# Reading a nanobody interface with acyl carrier protein

The target is an acyl carrier protein from Streptomyces.

Target sequence: MNGITEEVTEFLTAALRRPIGPDDDYFALGLADSLFALELVTFVEERFSFTVEVEDLDLDSFRTATRITEFVLRKTGSGRLTETHDQGA

Starting nanobody, numbered sequentially rather than by an antibody scheme: EVKLVESGGGLVQPGGSLRLSCAASGFTLSDFFTGWYRQTPGKQRDLVADISDSGSTIYGDSVKGRFTISRDNTKNTVYLQMNSLKPEDTAVYYCARLGFGSGRLTLYWGQGTQVTVSS

This is the structural model for those sequences.
């Protein structure tokens, strides 16, 4: 549905070699380890052009494609759009 | 500077046991996961076991029920207890720690320790 969510689910499906839906918690399913977690965060940083900072990281934000989408929108949308549009006169 | 030191590898007969240790030296890392991976020549590194900062664990399918990962935060050390060892467990075992060591998420690896299970 969301373009970001589609891209993330495609990455997850390819990386984990099984179908991953938008709300599948692959950490709770035992599919994700330290190496995958780094690969996932790195993919998100590179694809959406930002750096995940220590104060931004919440593993709950990376447990599903839907949550990753919400995180990406917060990092890319609020920082740029809010500053530009809210500075009226 | 972070250094990870694996120890406890060696030669053991099938059915035997070994305990691997992964100690961080120099300073304490903030980490989300610590894991053990193994590699045989010409193959990719395979997950053996992983433990999160909350204590949640994951095991590779081939080691479930035989291997146990545990953490001692007072010693900044993670252990892998390996029981009922088989020849197919022969590999170099690497400790890896995922955390914020320099202000960004980083995966740190040890140099590896050889485990050989020979009949």
């Amino acid at each position: 549905m969301n373009g970001i969510t589609e891209e993330v689910t495609e990455f997850l499906t390819a990386a984990l070699r099984r179908p991953i839906g938008p709300d599948d918690d692959y950490f709770a399913l035992g599919l994700a380890d330290s190496l995958f977690a780094l690969e996932l965060v790195t993919f998100v940083e590179e694809r959406f052009s930002f750096t995940v900072e220590v104060e931004d990281l919440d593993l709950d934000s990376f447990r599903t494609a839907t949550r990753i989408t919400e995180f990406v929108l917060r990092k890319t949308g609020s920082g740029r759009l809010t500053e530009t549009h809210d500075q009226g006169a | 500077e972070v250094k990870l030191v694996e120890s406890g590898g060696g030669l053991v007969q099938p059915g035997g046991s070994l305990r691997l240790s992964c100690a961080a030296s120099g300073f304490t890392l903030s980490d989300f996961f610590t894991g053990w991976y193994r590699q045989t020549p010409g193959k990719q590194r395979d997950l053996v076991a992983d433990i999160s900062d909350s204590g949640s664990t994951i095991y590779g399918d081939s080691v479930k029920g035989r291997f146990t990962i545990s953490r001692d935060n007072t010693k900044n050390t993670v252990y892998l207890q390996m029981n009922s060892l088989k020849p197919e467990d022969t590999a170099v075992y690497y400790c890896a720690r995922l955390g914020f060591g320099s202000g960004r998420l980083t995966l740190y690896w040890g140099q590896g320790t050889q485990v050989t299970v020979s009949s």

All structures and outcomes here are computed rather than measured, with each effect judged by comparing predicted interfaces.

## CDR1 and CDR3

Problem: In the starting binder, CDR1's Thr34 grazes target Ser34, while CDR3's Leu107 rests against target Ser34, Leu35 and Leu38. What does T34S/L107M do?

Solution: The modelled interface improves, and this design becomes the incumbent, the best so far. Binder Ser34 makes no steady contact, and Met107 touches target Ser34 and Leu35. Binder Tyr37 gains a hydrogen bond to target Ser34, and binder Leu98 reaches target Ala37. This suggests a better seating, though neither substitution can be credited from this comparison alone.

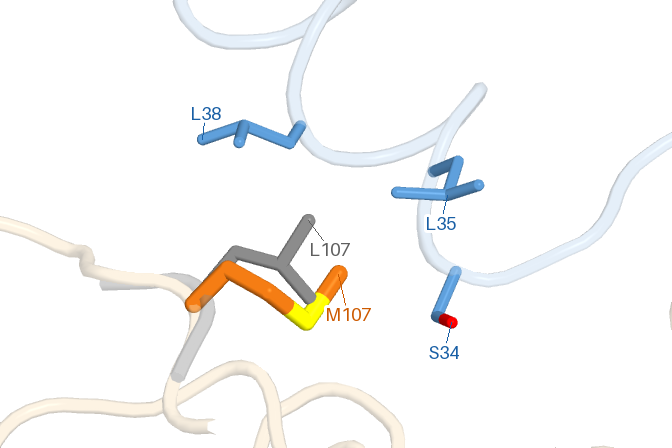
L107M beside target Ser34, Leu35 and Leu38, with the old side chain gray, the new one orange and target residues blue. Only one of the repeated predictions is pictured each time, with dashes for its possible hydrogen bonds; a bond that most other predictions lack is treated as absent in the text.

Problem: CDR1's Phe32 lies against target Ala37, Leu57 and Leu59, and binder Met107 against target Ser34 and Leu35. How does F32M/M107V compare?

Solution: The calculation sees little difference, so the incumbent stays. Met32 keeps both leucines and Val107 adds target Leu38, while binder Arg104 loses its salt bridge to target Glu45. Both replacements are hydrophobic, which may explain the tolerance.

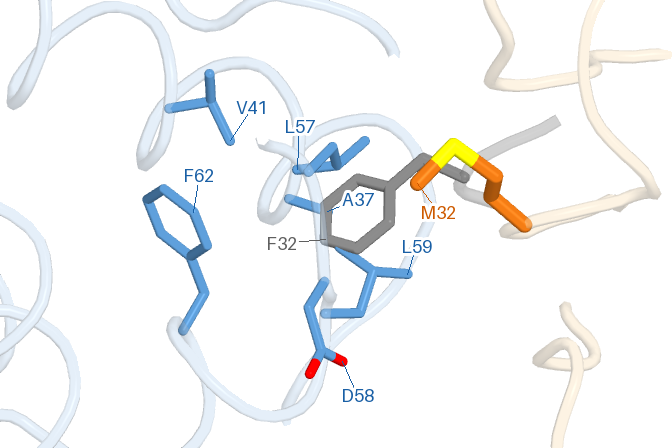
F32M among target Ala37, Leu57, Leu59 and Phe62.

Problem: F32Y/M107S puts hydroxyl groups at the same two binder positions, both facing target leucines. What follows?

Solution: This design is predicted to bind far more weakly and is dropped. It has no reliable modelled placement. Burying polar groups against leucines is plausibly costly, but either substitution could be responsible.

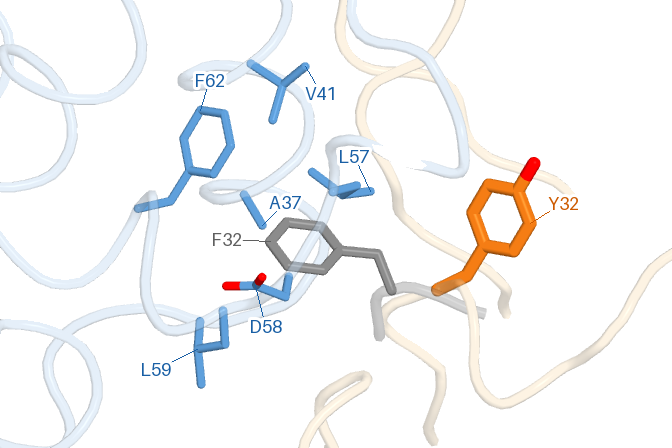
F32Y laid onto the incumbent's pose, near target Ala37, Leu57 and Leu59.

Problem: CDR3's Leu105 touches target Val41 and Leu57. What happens with the larger ring of L105F?

Solution: Predicted binding is about the same, and the incumbent keeps leucine. Phe105 adds target Leu38, but the salt bridge from binder Arg104 to target Glu45 disappears, perhaps offsetting the extra packing.

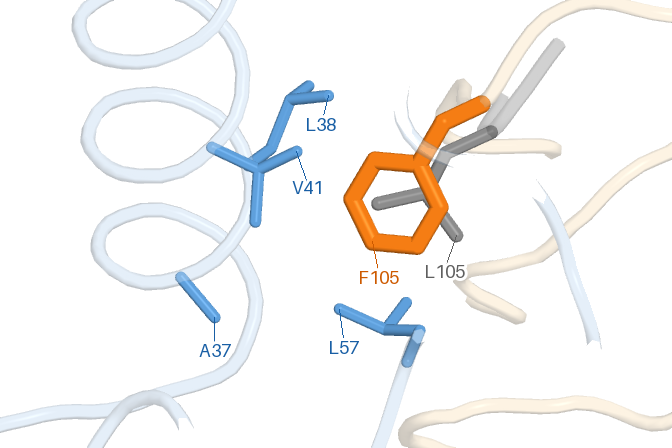
L105F with target Ala37, Leu38, Val41 and Leu57.

## Around target Ser34 and Leu57

Problem: CDR2's Asp50 hydrogen-bonds to the side chain and backbone of target Ser34, close to the like-charged target Asp33. How does F32Q/D50R fare, reversing that charge and making the leucine-facing binder position 32 polar?

Solution: The calculation strongly disfavors the pair, which yields no dependable pose and is discarded. Arginine might attract Asp33, but it cannot accept hydrogen bonds as aspartate does, and glutamine probably sacrifices hydrophobic packing. The two effects cannot be separated here.

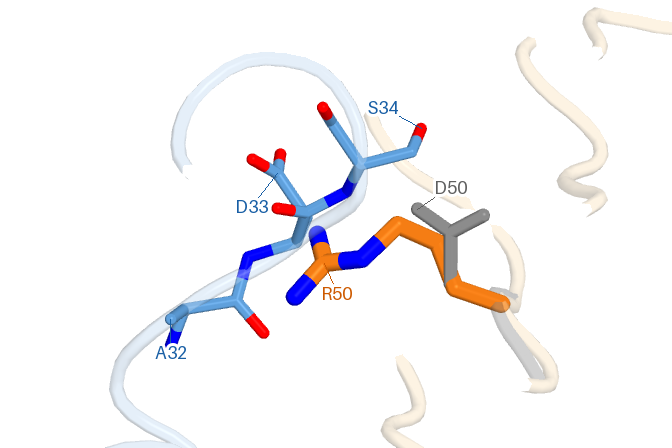
D50R superimposed on the incumbent's pose, beside target Ala32, Asp33 and Ser34.

Problem: CDR3's Phe100 lies along target Val52, Glu53, Val54 and Leu57. What is the effect of F100L?

Solution: The design is predicted to bind more tightly and becomes the incumbent. Leu100 gives up Val52 and keeps the rest, so the contacts alone do not explain the gain. A smaller hydrophobic side chain may simply fit more comfortably.

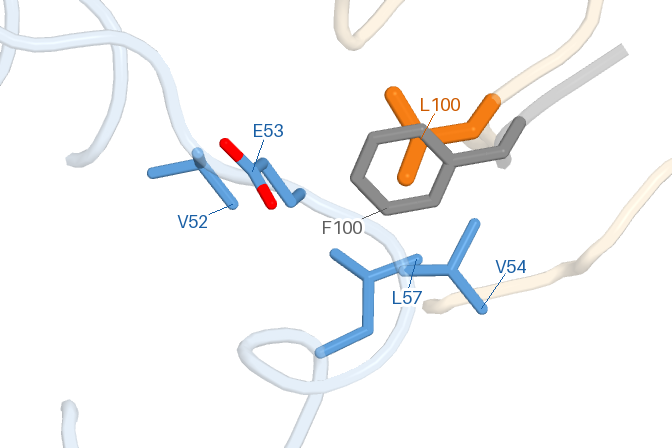
F100L against target Val52, Glu53, Val54 and Leu57.

Problem: CDR1's Phe33 nestles among target Phe27, Ser34, Ala37 and Leu59, while binder Leu105 now touches target Leu38 and Val41. What does F33V/L105F bring?

Solution: The modelled interface deteriorates sharply, leaving no trustworthy pose, and the incumbent stands. Since L105F alone was neutral in an earlier background, suspicion falls on Val33, probably too short to fill the ring's space.

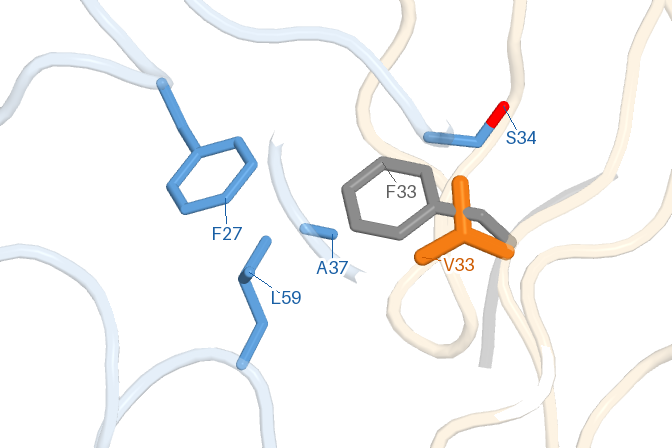
F33V placed on the incumbent's pose, among target Phe27, Ser34, Ala37 and Leu59.

Problem: F33I/I58V puts isoleucine in that same space and trims CDR2's Ile58, which runs along the target loop from Gly30 to Asp33. How does it compare?

Solution: Much weaker binding is predicted, and neither substitution is kept. The pose is too uncertain to read. Hydrophobicity alone may not replace a flat ring at binder position 33, although Val58 could contribute.

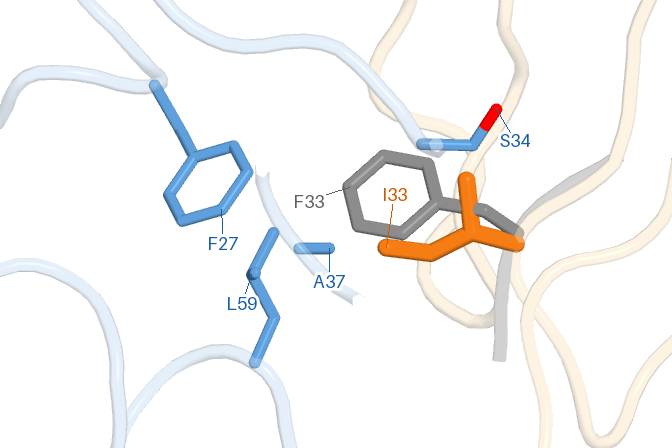
F33I overlaid on the incumbent's pose, with target Phe27, Ser34, Ala37 and Leu59.

Problem: Binder Leu100 contacts target Glu53, Val54 and Leu57. What comes of L100Y?

Solution: Tyrosine is predicted to destabilize the complex, so leucine stays. Tyr100 hydrogen-bonds to the backbone of target Val52 but loses Glu53. Both aromatic residues trail leucine here, suggesting that fit matters more than an added hydrogen bond.

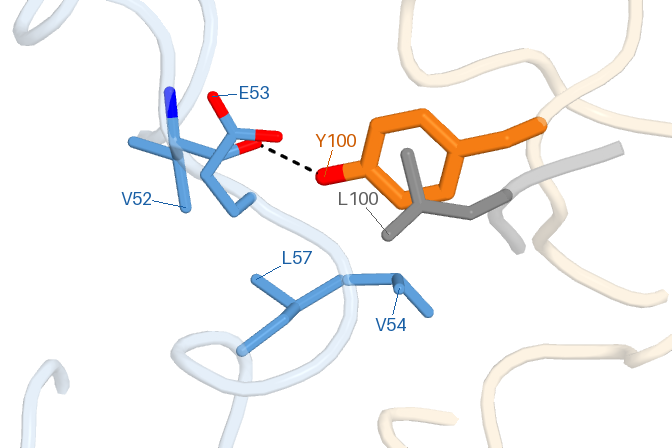
L100Y beside target Val52, Glu53, Val54 and Leu57.

Problem: Binder Met107 touches target Ser34 and Leu35. What if M107L alone restores the starting residue?

Solution: The reversal is disfavored by the calculation, and methionine remains. Leu107 touches target Leu38 instead. Binder Tyr37 trades its hydrogen bonds with the target's Ser34 side chain and Leu35 backbone for bonding to the Ser34 backbone. Flexible methionine may suit this helix better, though the neutral Val107 design showed the same trade, so those bonds cannot be the whole explanation.

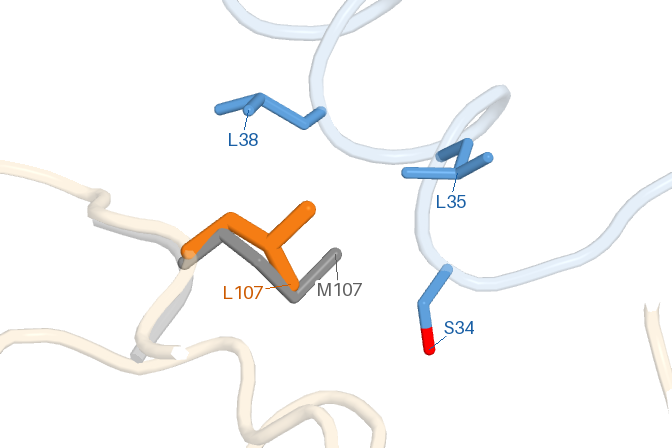
M107L next to target Ser34, Leu35 and Leu38.

## CDR2 and neighboring CDR1

Problem: CDR1's Ser30 brushes target Val54 and Leu57, and binder Ile58 covers target Gly30 through Asp33. How does S30G/I58P fare?

Solution: This design is predicted to bind more weakly and is set aside. Gly30 has no lasting contact, Pro58 keeps only target Asp33, and binder Tyr37 loses its hydrogen bond to target Ser34. Reduced packing or altered backbone flexibility at either position could be responsible.

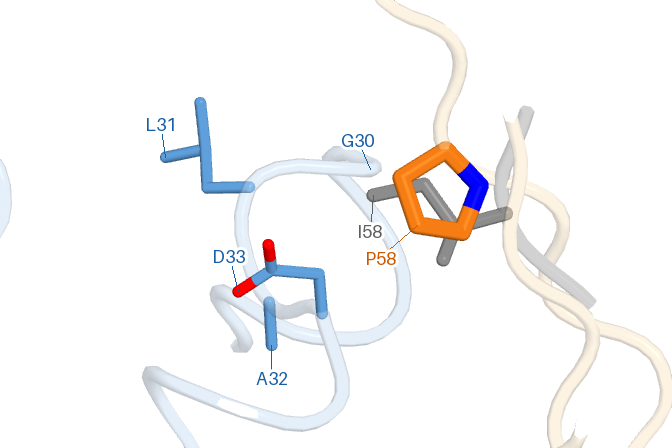
I58P along target Gly30, Leu31, Ala32 and Asp33.

Problem: Binder Asp50 hydrogen-bonds to target Ser34 while sitting near the negative charge of target Asp33. What does the similarly shaped but uncharged D50N do?

Solution: It is predicted to destabilize the complex greatly, so aspartate stays. No reliable pose emerges. Asparagine swaps an acceptor oxygen for a donor group, which probably disrupts the bonding to Ser34 and outweighs any relief from repulsion.

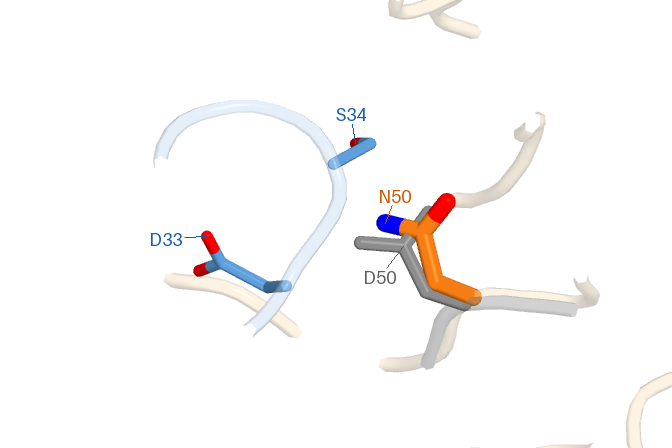
D50N laid onto the incumbent's pose, beside target Asp33 and Ser34.

Problem: CDR2's Asp53 only skims target Leu57. What does the same chemical swap, D53N, do here?

Solution: The calculation favors it, making this design the incumbent. Asn53 hydrogen-bonds to the backbone of target Leu57. Its amide probably donates to the carbonyl oxygen, which a charged aspartate cannot do.

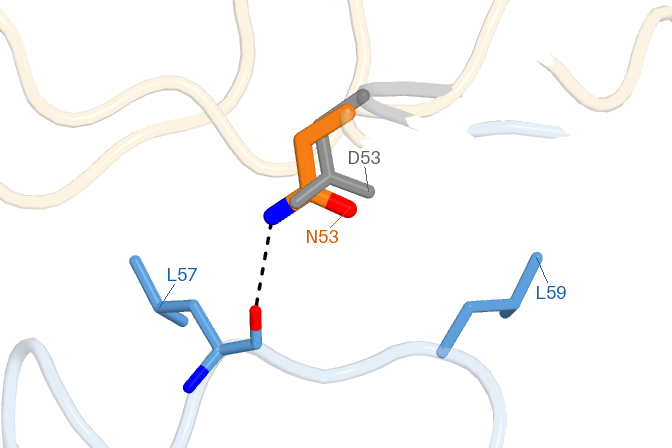
D53N near target Leu57 and Leu59.

Problem: Next door, binder Ser54 makes glancing contact with target Leu59. How does S54D compare?

Solution: The modelled interface is about as good as before, and the incumbent holds. Asp54 leans on target Leu59 and forms a salt bridge with target Arg63, but also approaches target Asp60. Attraction and repulsion may cancel.

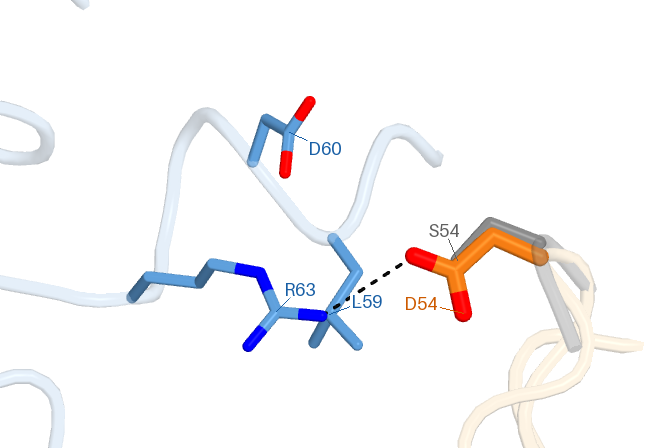
S54D with target Leu59, Asp60 and Arg63.

Problem: Binder Phe33 contacts target Phe27, Ser34, Ala37 and Leu59, while CDR2's Ser56 just reaches target Leu59 and Arg63. What results from F33T/S56D?

Solution: The pair is heavily disfavored by the calculation and is not carried forward. The binder cannot be placed with confidence, as in the other designs lacking Phe33. That points to the missing ring, though Asp56 may share the blame.

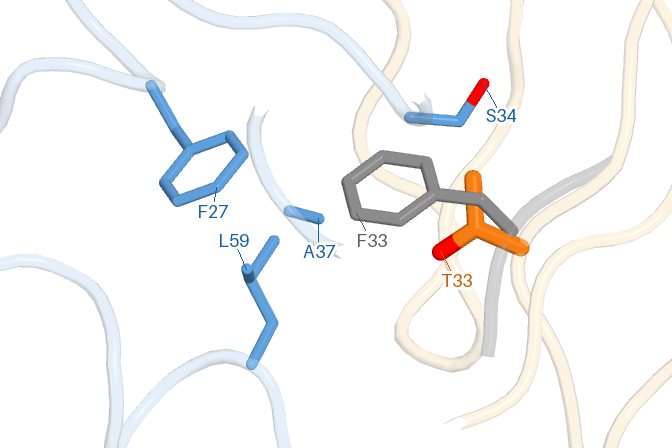
F33T set onto the incumbent's pose, among target Phe27, Ser34, Ala37 and Leu59.

Problem: The binder's own Ser34 has no consistent contact with the target. What happens when S34T restores threonine?

Solution: The modelled interface deteriorates, so serine stays. Thr34 makes no steady contact either, leaving the result unexplained by contacts. Its extra methyl group might shift the neighboring binder Phe33.

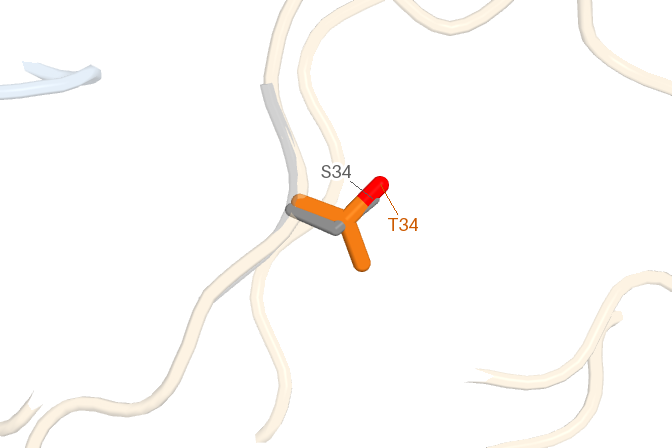
S34T in the binder, with no target residue close enough to draw.

## The whole interface

The best design carries T34S/D53N/F100L/L107M. It is predicted to bind far more tightly than the start, with moderate confidence in its modelled interface.

Final sequence: EVKLVESGGGLVQPGGSLRLSCAASGFTLSDFFSGWYRQTPGKQRDLVADISNSGSTIYGDSVKGRFTISRDNTKNTVYLQMNSLKPEDTAVYYCARLGLGSGRLTMYWGQGTQVTVSS

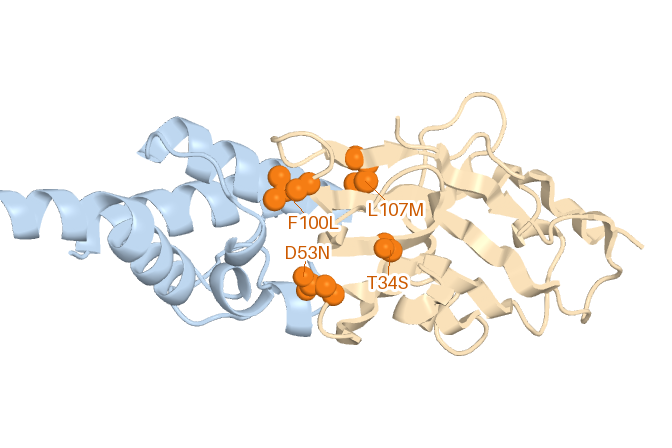
The final complex, with the target pale blue, the binder pale orange and side chains that differ from the start as orange spheres.

The predictions favor a precise polar center surrounded by hydrophobic packing. At the center, binder Asp50 hydrogen-bonds to target Ser34, and binder Tyr37 to target Asp33, Ser34 and the Leu35 backbone. Beside them, the binder's Phe33 ring meets target Phe27, Ala37 and Leu59. Every design replacing it fares far worse, though each also carries another substitution.

Around that center, the calculation favors hydrophobic side chains at binder positions 32 and 105, leucine over aromatic rings at 100, and methionine over leucine at 107. It also prefers serine to threonine at binder position 34, and an amide at 53 that can bond to the target's Leu57 backbone.

The predictions argue against neutralizing binder Asp50 or shrinking Phe33 and, less directly, against polar residues at 32 or 107 and the pairing of Gly30 with Pro58. A new hydrogen bond or salt bridge is not enough by itself: the side chain apparently must also suit the space and the charges around it.